Refining a minibinder against a DUF982 protein

The target is a DUF982 domain-containing protein from the Rhizobium/Agrobacterium group.

Target sequence: MMVVPGDWMYGLEVWLPGQAHPVDVKSTNEASALLAERWPVTFGPAFEYALATCAAVTEGQLPAEEARQALVEAAIAVGIVCTQRVQGAPAAPRL

The design begins as a helical minibinder of 91 residues.

Starting sequence: SESEEEKEEIIEEVKRQFPLLMIILEKHGVSIEEVVEEILEHVDRIEDPEDIRELVERIRERHGGLPESVLNQIRALIRFIREQIRRRRRQ

The two are predicted to dock like this:
Amino acid sequence: MMVVPGDWMYGLEVWLPGQAHPVDVKSTNEASALLAERWPVTFGPAFEYALATCAAVTEGQLPAEEARQALVEAAIAVGIVCTQRVQGAPAAPRL
Amino acid sequence: SESEEEKEEIIEEVKRQFPLLMIILEKHGVSIEEVVEEILEHVDRIEDPEDIRELVERIRERHGGLPESVLNQIRALIRFIREQIRRRRRQ
């Protein structure tokens, strides 16, 4: 089995509260870990849906873009800024 | 008795806030109630993130076959349960 270096066409920069630098998220597994370990809330419908969607993608039940979008929606629900990572450009804070 | 009531209240709140995880665990033959009880047995000894990882490993070993994505949801559940306990005991 080959390991793909990332499973999203475009990664996300996720700006968690209290952090000076964004977190780069390029895959469903990274999104799942971020939600489970570092998210500012521990419950809520968008939060749980994002975790469940990441699981479904990992198990081959949904396309990877569904997890990326679910992470964006979970971020919107708690006021976290996500920016699309531009390939070839350095990561930079936008807000 | 009071500890048993706290446990039941936490189980019910978990079912309310994590209905999708409950369905996912059932597909893997795992009861969310059993997972919550395991977490409650260890939650008072959790002081740092390594303790959470250790608890997740115990759960993984007891319920073999859970994928990493489900274990990540259990990490979120552990954080939720710790928060529920803090709120109830602060009151």
């Amino acid at each position: 089995m080959m390991v793909v270096p990332g499973d999203w066409m475009y990664g996300l920069e996720v700006w968690l509260p209290g952090q000076a630098h964004p977190v780069d998220v390029k895959s469903t597994n990274e999104a799942s870990a971020l939600l489970a370990e570092r998210w500012p809330v521990t419950f809520g419908p968008a939060f749980e849906y994002a975790l469940a969607t990441c699981a479904a993608v990992t198990e081959g039940q949904l396309p990877a873009e569904e997890a990326r979008q679910a992470l964006v929606e979970a971020a919107i629900a708690v006021g976290i800024v996500c920016t699309q990572r531009v390939q070839g450009a350095p990561a930079a804070p936008r807000l | 008795s009071e500890s048993e009531e706290e446990k039941e209240e936490i189980i019910e709140e978990v079912k309310r806030q994590f209905p999708l995880l409950m369905i996912i665990l059932e597909k893997h033959g795992v009861s969310i109630e059993e997972v919550v009880e395991e977490i409650l047995e260890h939650v008072d000894r959790i002081e740092d993130p390594e303790d959470i990882r250790e608890l997740v490993e115990r759960i993984r070993e007891r319920h073999g076959g859970l994928p990493e994505s489900v274990l990540n949801q259990i990490r979120a559940l552990i954080r939720f349960i710790r928060e529920q306990i803090r709120r109830r005991r602060r009151q």

The site comprises two helical stretches of the target, Asn29 to Arg38 and Phe47 to Glu59, and the loop between them. The binder meets it mainly through residues 17 to 21, where helix 1 turns into helix 2, and through helix 5 and the preceding loop. Nothing here is assayed: every structure and every effect on binding is a model's prediction. Each trial mutates the template, meaning the best design so far.

1. Does L21R/E83Y give better predicted affinity than the template has? No, far poorer. In the template, the binder's Leu21 makes a backbone hydrogen bond to the target's Glu48, and its Glu83 hydrogen-bonds to the target's Thr42. The variant cannot be placed reliably on the target, and either mutation could be responsible.

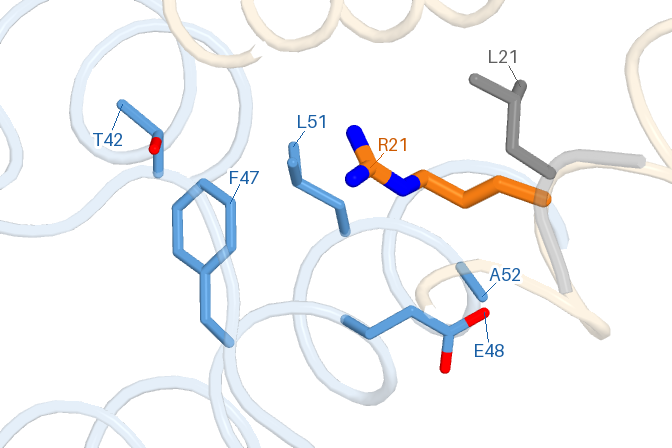
L21R near the target's Phe47, Glu48 and Leu51, with the old side chain gray, the new one orange and target residues blue. These views use one predicted model apiece and draw its polar contacts as dashes; the discussion ignores those that don't recur across predictions.

2. Is predicted binding better after R75E/R79T? No, it is much worse, and the binding mode becomes uncertain. The binder's Arg79 hydrogen-bonds to the backbone of the target's Ala36 and Trp39, a reach threonine probably lacks. Binder Arg75 grazes the target's Glu37, which might repel a glutamate.

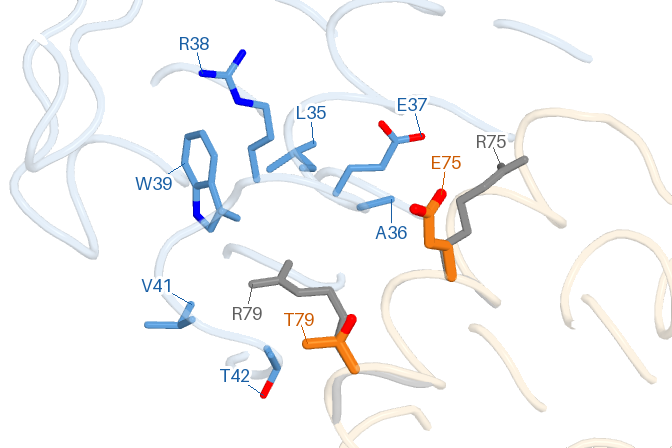
R75E/R79T laid onto the template's pose, by the target's Ala36, Glu37, Trp39 and Thr42.

3. True or false: H28M is predicted to favor binding. False; it strongly disfavors it, leaving no dependable pose. His28, on the binder's helix 2, has no lasting contact with the target, so the contacts offer no explanation.

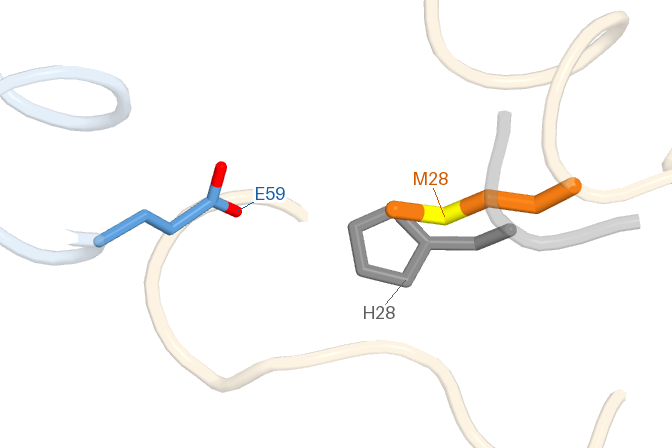
H28M with the target's Glu59.

4. Does N72D/A76K/R79K raise the computed affinity? No, it lowers it sharply, and no convincing complex forms. On the binder's helix 5, Asn72 hydrogen-bonds to the target's Ser32, Ala76 rests against its Phe47, and Arg79 holds its backbone. Lysine may fit poorly in alanine's space, but the three effects cannot be separated.

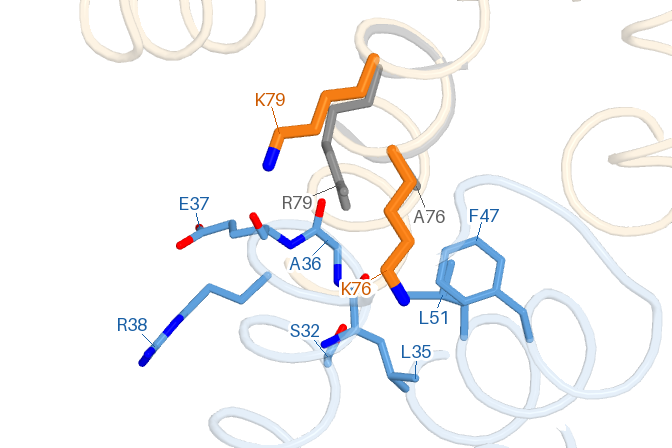
A76K and R79K laid onto the template's pose, near the target's Ser32, Ala36 and Phe47.

5. Is modelled binding better after L25I/H28K? Yes, far better, and this becomes the template. Neither helix 2 position touches the target steadily, before or after. Elsewhere, the binder's Ser69 gains contact with the target's Glu59, and its Gln73 with the target's Ala52. Lysine's positive charge might suit the nearby Glu59, though neither mutation is tested alone.

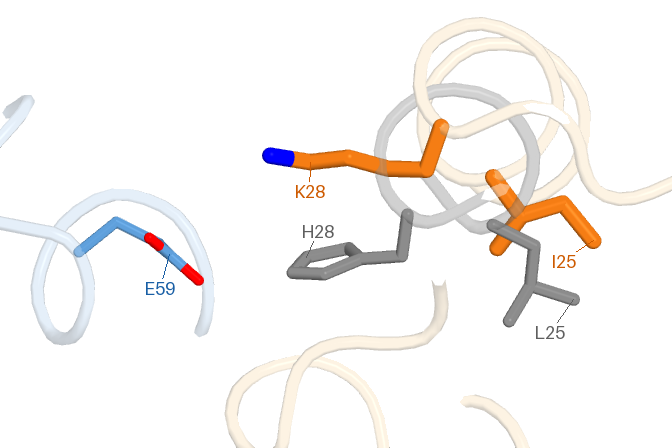
L25I/H28K with the target's Glu59.

6. True or false: L20F/S69L should favor binding in the model. False; it disfavors it heavily, and the pose is unreliable. The binder's Leu20 lies against the target's Glu48, Tyr49 and Ala52, where a ring may be too bulky. Leucine at binder position 69 also cannot make serine's side-chain hydrogen bond to the target's Glu59.

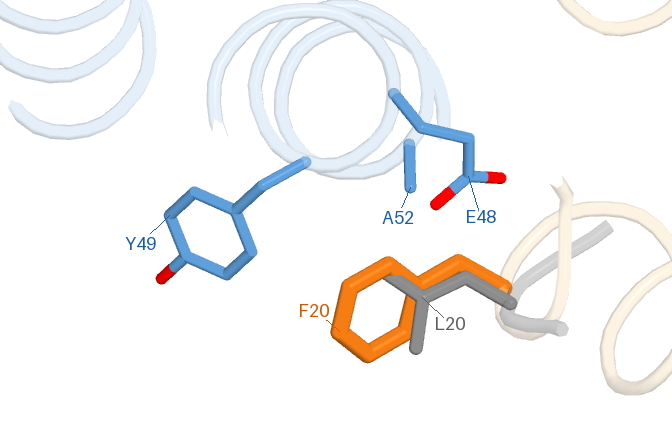
L20F beside the target's Glu48, Tyr49 and Ala52.

7. Does Q17Y improve predicted affinity? No, it is about equal, so the template stays. Tyrosine on the binder's helix 1 leans on the target's Phe43, as glutamine does, while binder Gln73 loses touch with the target's Ala52. A ring alone apparently adds little here.

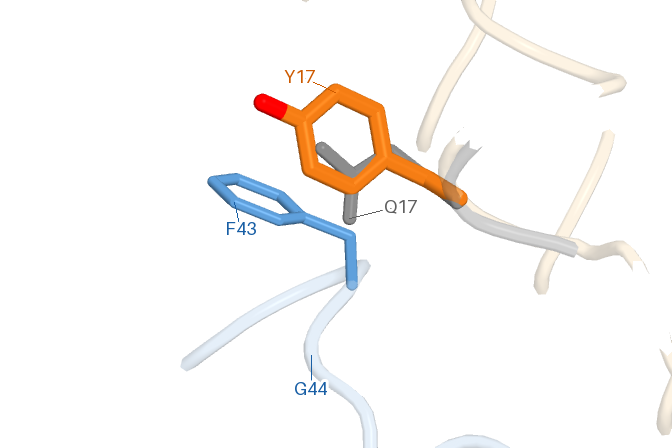
Q17Y by the target's Phe43 and Gly44.

8. Is computed binding better after P19E? No, it is far worse, with no settled placement. The binder's Pro19 only brushes the target's Glu48, but proline's rigidity may shape the start of helix 2. Glutamate gives that up and brings like charges together.

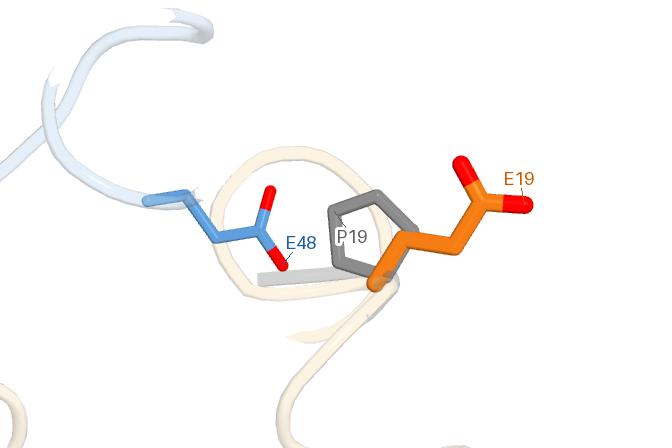
P19E next to the target's Glu48.

9. True or false: V70I is expected to favor binding. False; binding is essentially unaffected, and valine stays. Val70, in the binder's loop, makes no regular contact, and the longer isoleucine just reaches the target's Ala55. Binder Arg75 also settles against the target's Glu37, without evident benefit.

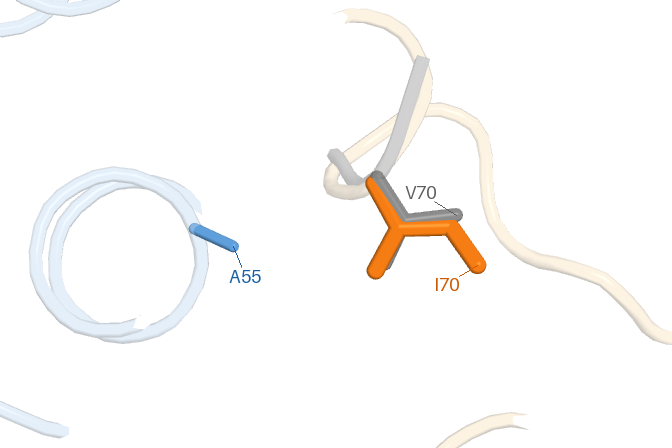
V70I with the target's Ala55.

10. Does L20I give better modelled affinity than the template has? No, much poorer. Like leucine, the binder's Ile20 makes a backbone hydrogen bond to the target's Glu48 and lies against Glu48, Tyr49 and Ala52. These unchanged contacts do not account for the drop.

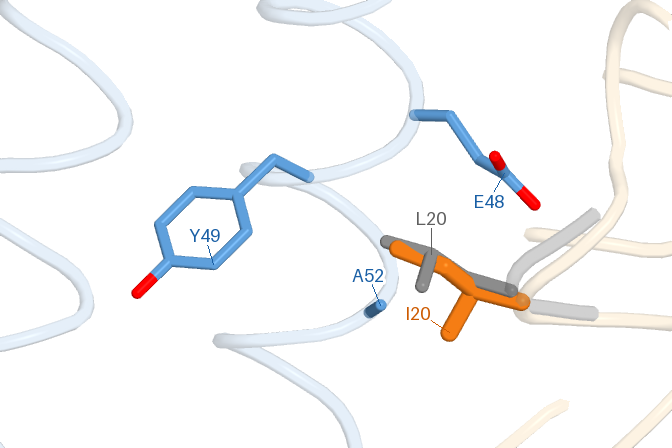
L20I against the target's Glu48, Tyr49 and Ala52.

11. Is predicted binding better after F18E? No, it is far worse, and the binder finds no trustworthy position. Phe18, in the binder's turn between helices 1 and 2, presses against the target's Glu48. Replacing it with an acid probably costs nonpolar packing and adds repulsion.

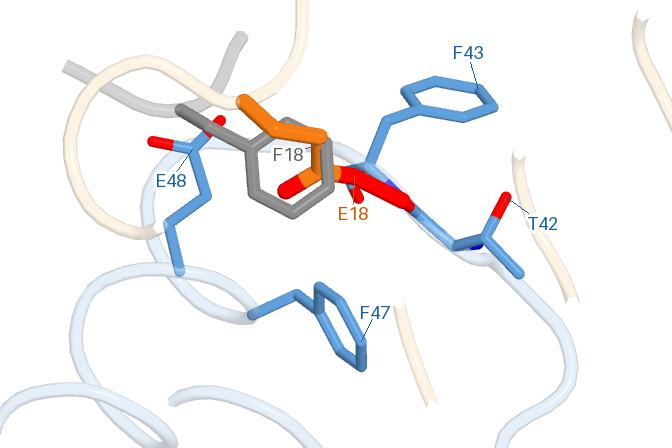
F18E among the target's Phe43, Phe47 and Glu48.

12. True or false: A76V is predicted to favor binding. False; it strongly disfavors it. The binder's Ala76 touches the target's Phe47, and valine also reaches Ala36, Thr42 and Leu51. Binder Arg75 gains packing on the target's Glu37, but binder Asn72 and Gln73 lose theirs on its Ser32 and Ala52. The larger side chain may wedge helix 5 out of place.

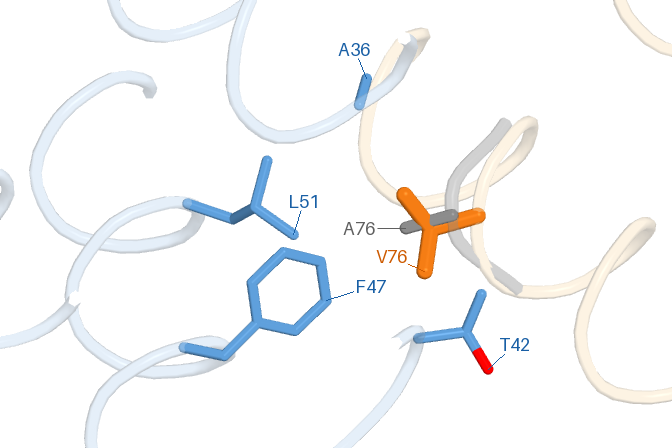
A76V among the target's Ala36, Thr42, Phe47 and Leu51.

13. Does Q17H raise the computed affinity? Yes, plainly, and it joins the template. The binder's histidine sits against the target's Phe43, as glutamine and tyrosine do. Its compact, polar ring may fit better than either, although the contacts reveal no difference.

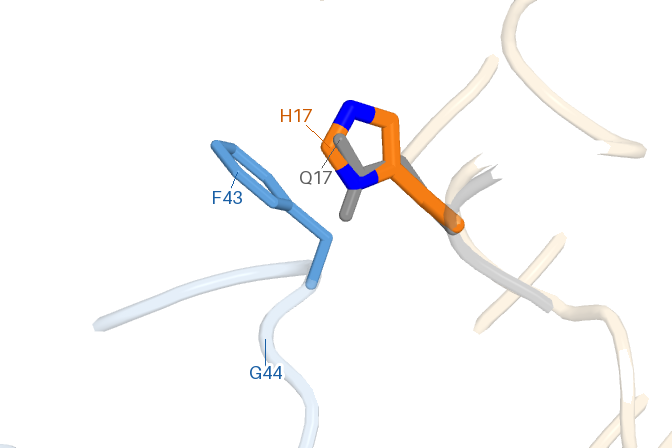
Q17H by the target's Phe43 and Gly44.

14. Is modelled binding better after F18L/E68D/Q73I? Yes, it is better, and all three carry forward. The binder's Leu18 keeps phenylalanine's contact with the target's Glu48 and adds Phe43. Binder Ile73 only skims the target's Leu51 and Ala55, where glutamine packed on Leu51, and loop position 68 still makes no steady contact. The binder's Leu21 now packs against the target's Glu48 and Leu51, and its Ile24 against Ala52, while its Leu20 leaves Tyr49 and its Arg79 loses the bond to Ala36. This looks like a helpful repacking, with no single mutation creditable.

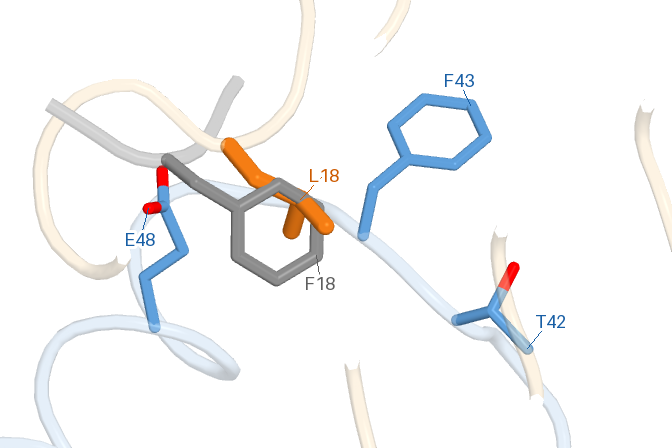
F18L beside the target's Thr42, Phe43 and Glu48.

15. True or false: P19I/L20F/A76Y should favor binding in the model. False; it disfavors it greatly, and the complex becomes uncertain. The variant loses the binder's proline, puts a ring where its Leu20 meets the target's Glu48 and Ala52, and another where its Ala76 faces the target's Ala36, Phe47 and Leu51. Crowding is plausible, but any of the three could be at fault.

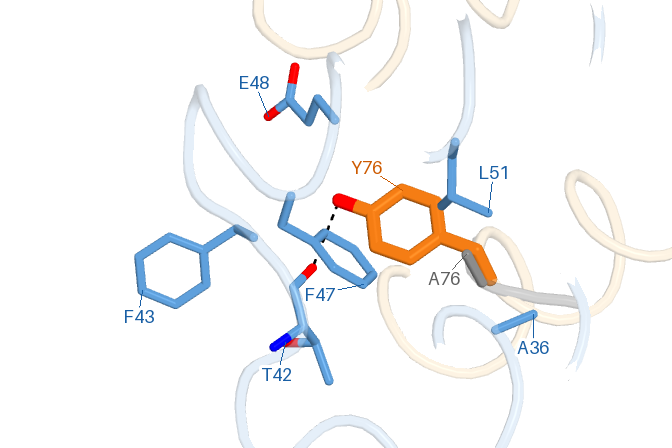
A76Y near the target's Ala36, Phe47 and Leu51.

16. Does L21F/K28R/S69A improve predicted affinity? No, it is about equal, and the template stands. The binder's Phe21 keeps leucine's contacts and adds the target's Phe47. By now binder Lys28 forms a salt bridge with the target's Glu59, which arginine preserves. Binder Ala69 gives up serine's hydrogen bond to Glu59 but adds packing on the target's Ala55. Gains and losses may cancel.

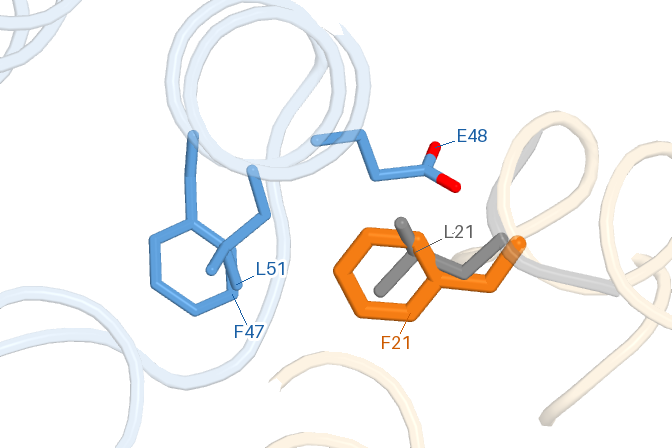
L21F against the target's Phe47, Glu48 and Leu51.

17. Is computed binding better after L21N/I73M? No, it is worse. The binder's polar Asn21 keeps the backbone bond to the target's Glu48 but loses Leu51. Binder Met73 packs on the target's Leu51 and Ala52, and binder Arg75 and Arg79 engage its Ala36, yet binder Ser69 lets go of its Thr58 and Glu59. The losses seem to outweigh the gains.

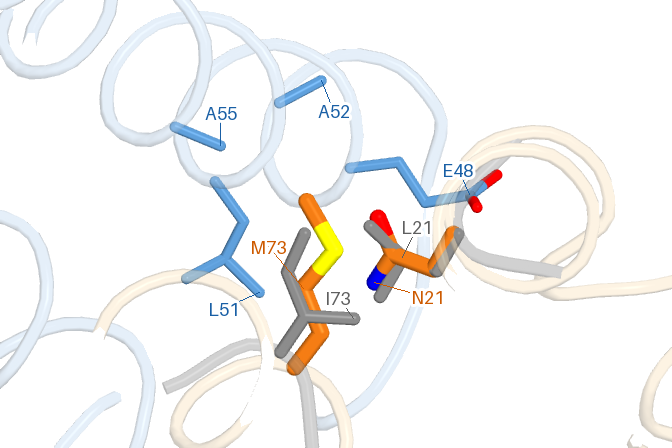
L21N/I73M with the target's Glu48, Leu51, Ala52 and Ala55.

18. True or false: on the present template, L20I is expected to favor binding. False; binding is about unchanged, and leucine stays. The binder's Ile20 keeps its hold on the target's Glu48 but loses Ala52. The same mutation was very costly in trial 10, so its effect appears to depend on the surrounding residues.

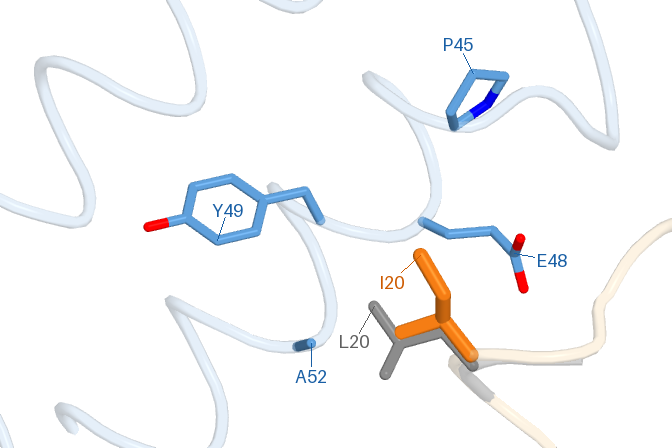
L20I near the target's Glu48, Tyr49 and Ala52.

19. Does I24L give better modelled affinity than the template has? No, about equal, so it is not kept. Both side chains pack from the binder's helix 2 onto the target's Ala52, which seems to accept either nonpolar shape.

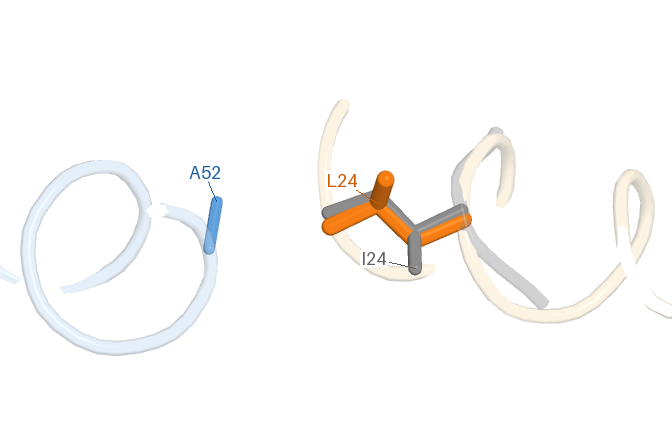
I24L against the target's Ala52.

The best design is the template from trial 14, carrying Q17H/F18L/L25I/H28K/E68D/Q73I. It is predicted to bind far better than the starting design, through a confidently modelled interface.

Final sequence: SESEEEKEEIIEEVKRHLPLLMIIIEKKGVSIEEVVEEILEHVDRIEDPEDIRELVERIRERHGGLPDSVLNIIRALIRFIREQIRRRRRQ

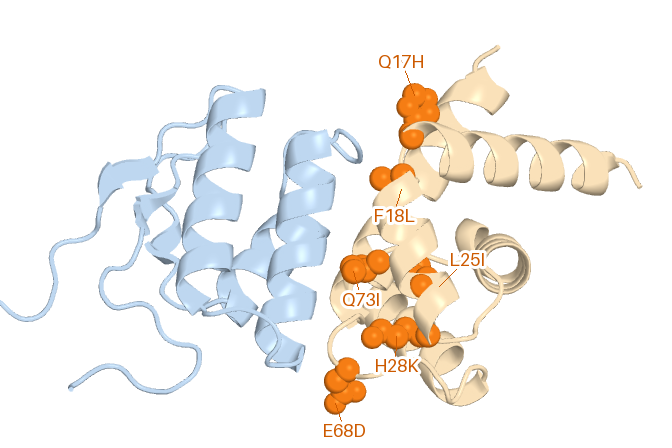
The final complex, with the target pale blue, the binder pale orange and side chains that differ from the start as orange spheres.

So what does this target want? The predictions favor histidine at binder position 17 against the target's Phe43, which binder Phe80 also covers, and nonpolar side chains at 18, 20, 21 and 24 across the target's Phe43, Glu48, Leu51 and Ala52. The backbone at 20 and 21 hydrogen-bonds to the target's Glu48, with proline retained at 19 and a small alanine at 76.

Around this core, the favored design places polar partners: binder Lys28 and Ser69 for the target's Glu59, Asn72 for its Ser32, Arg75 for its Glu37, and Arg79 for its Trp39 backbone. The predictions argue against acids at 18 or 19, methionine at 28, and extra bulk at 76. Less certainly, because these changes come only in combination, they discourage a ring at 20, a polar residue at 21, and replacing Arg79.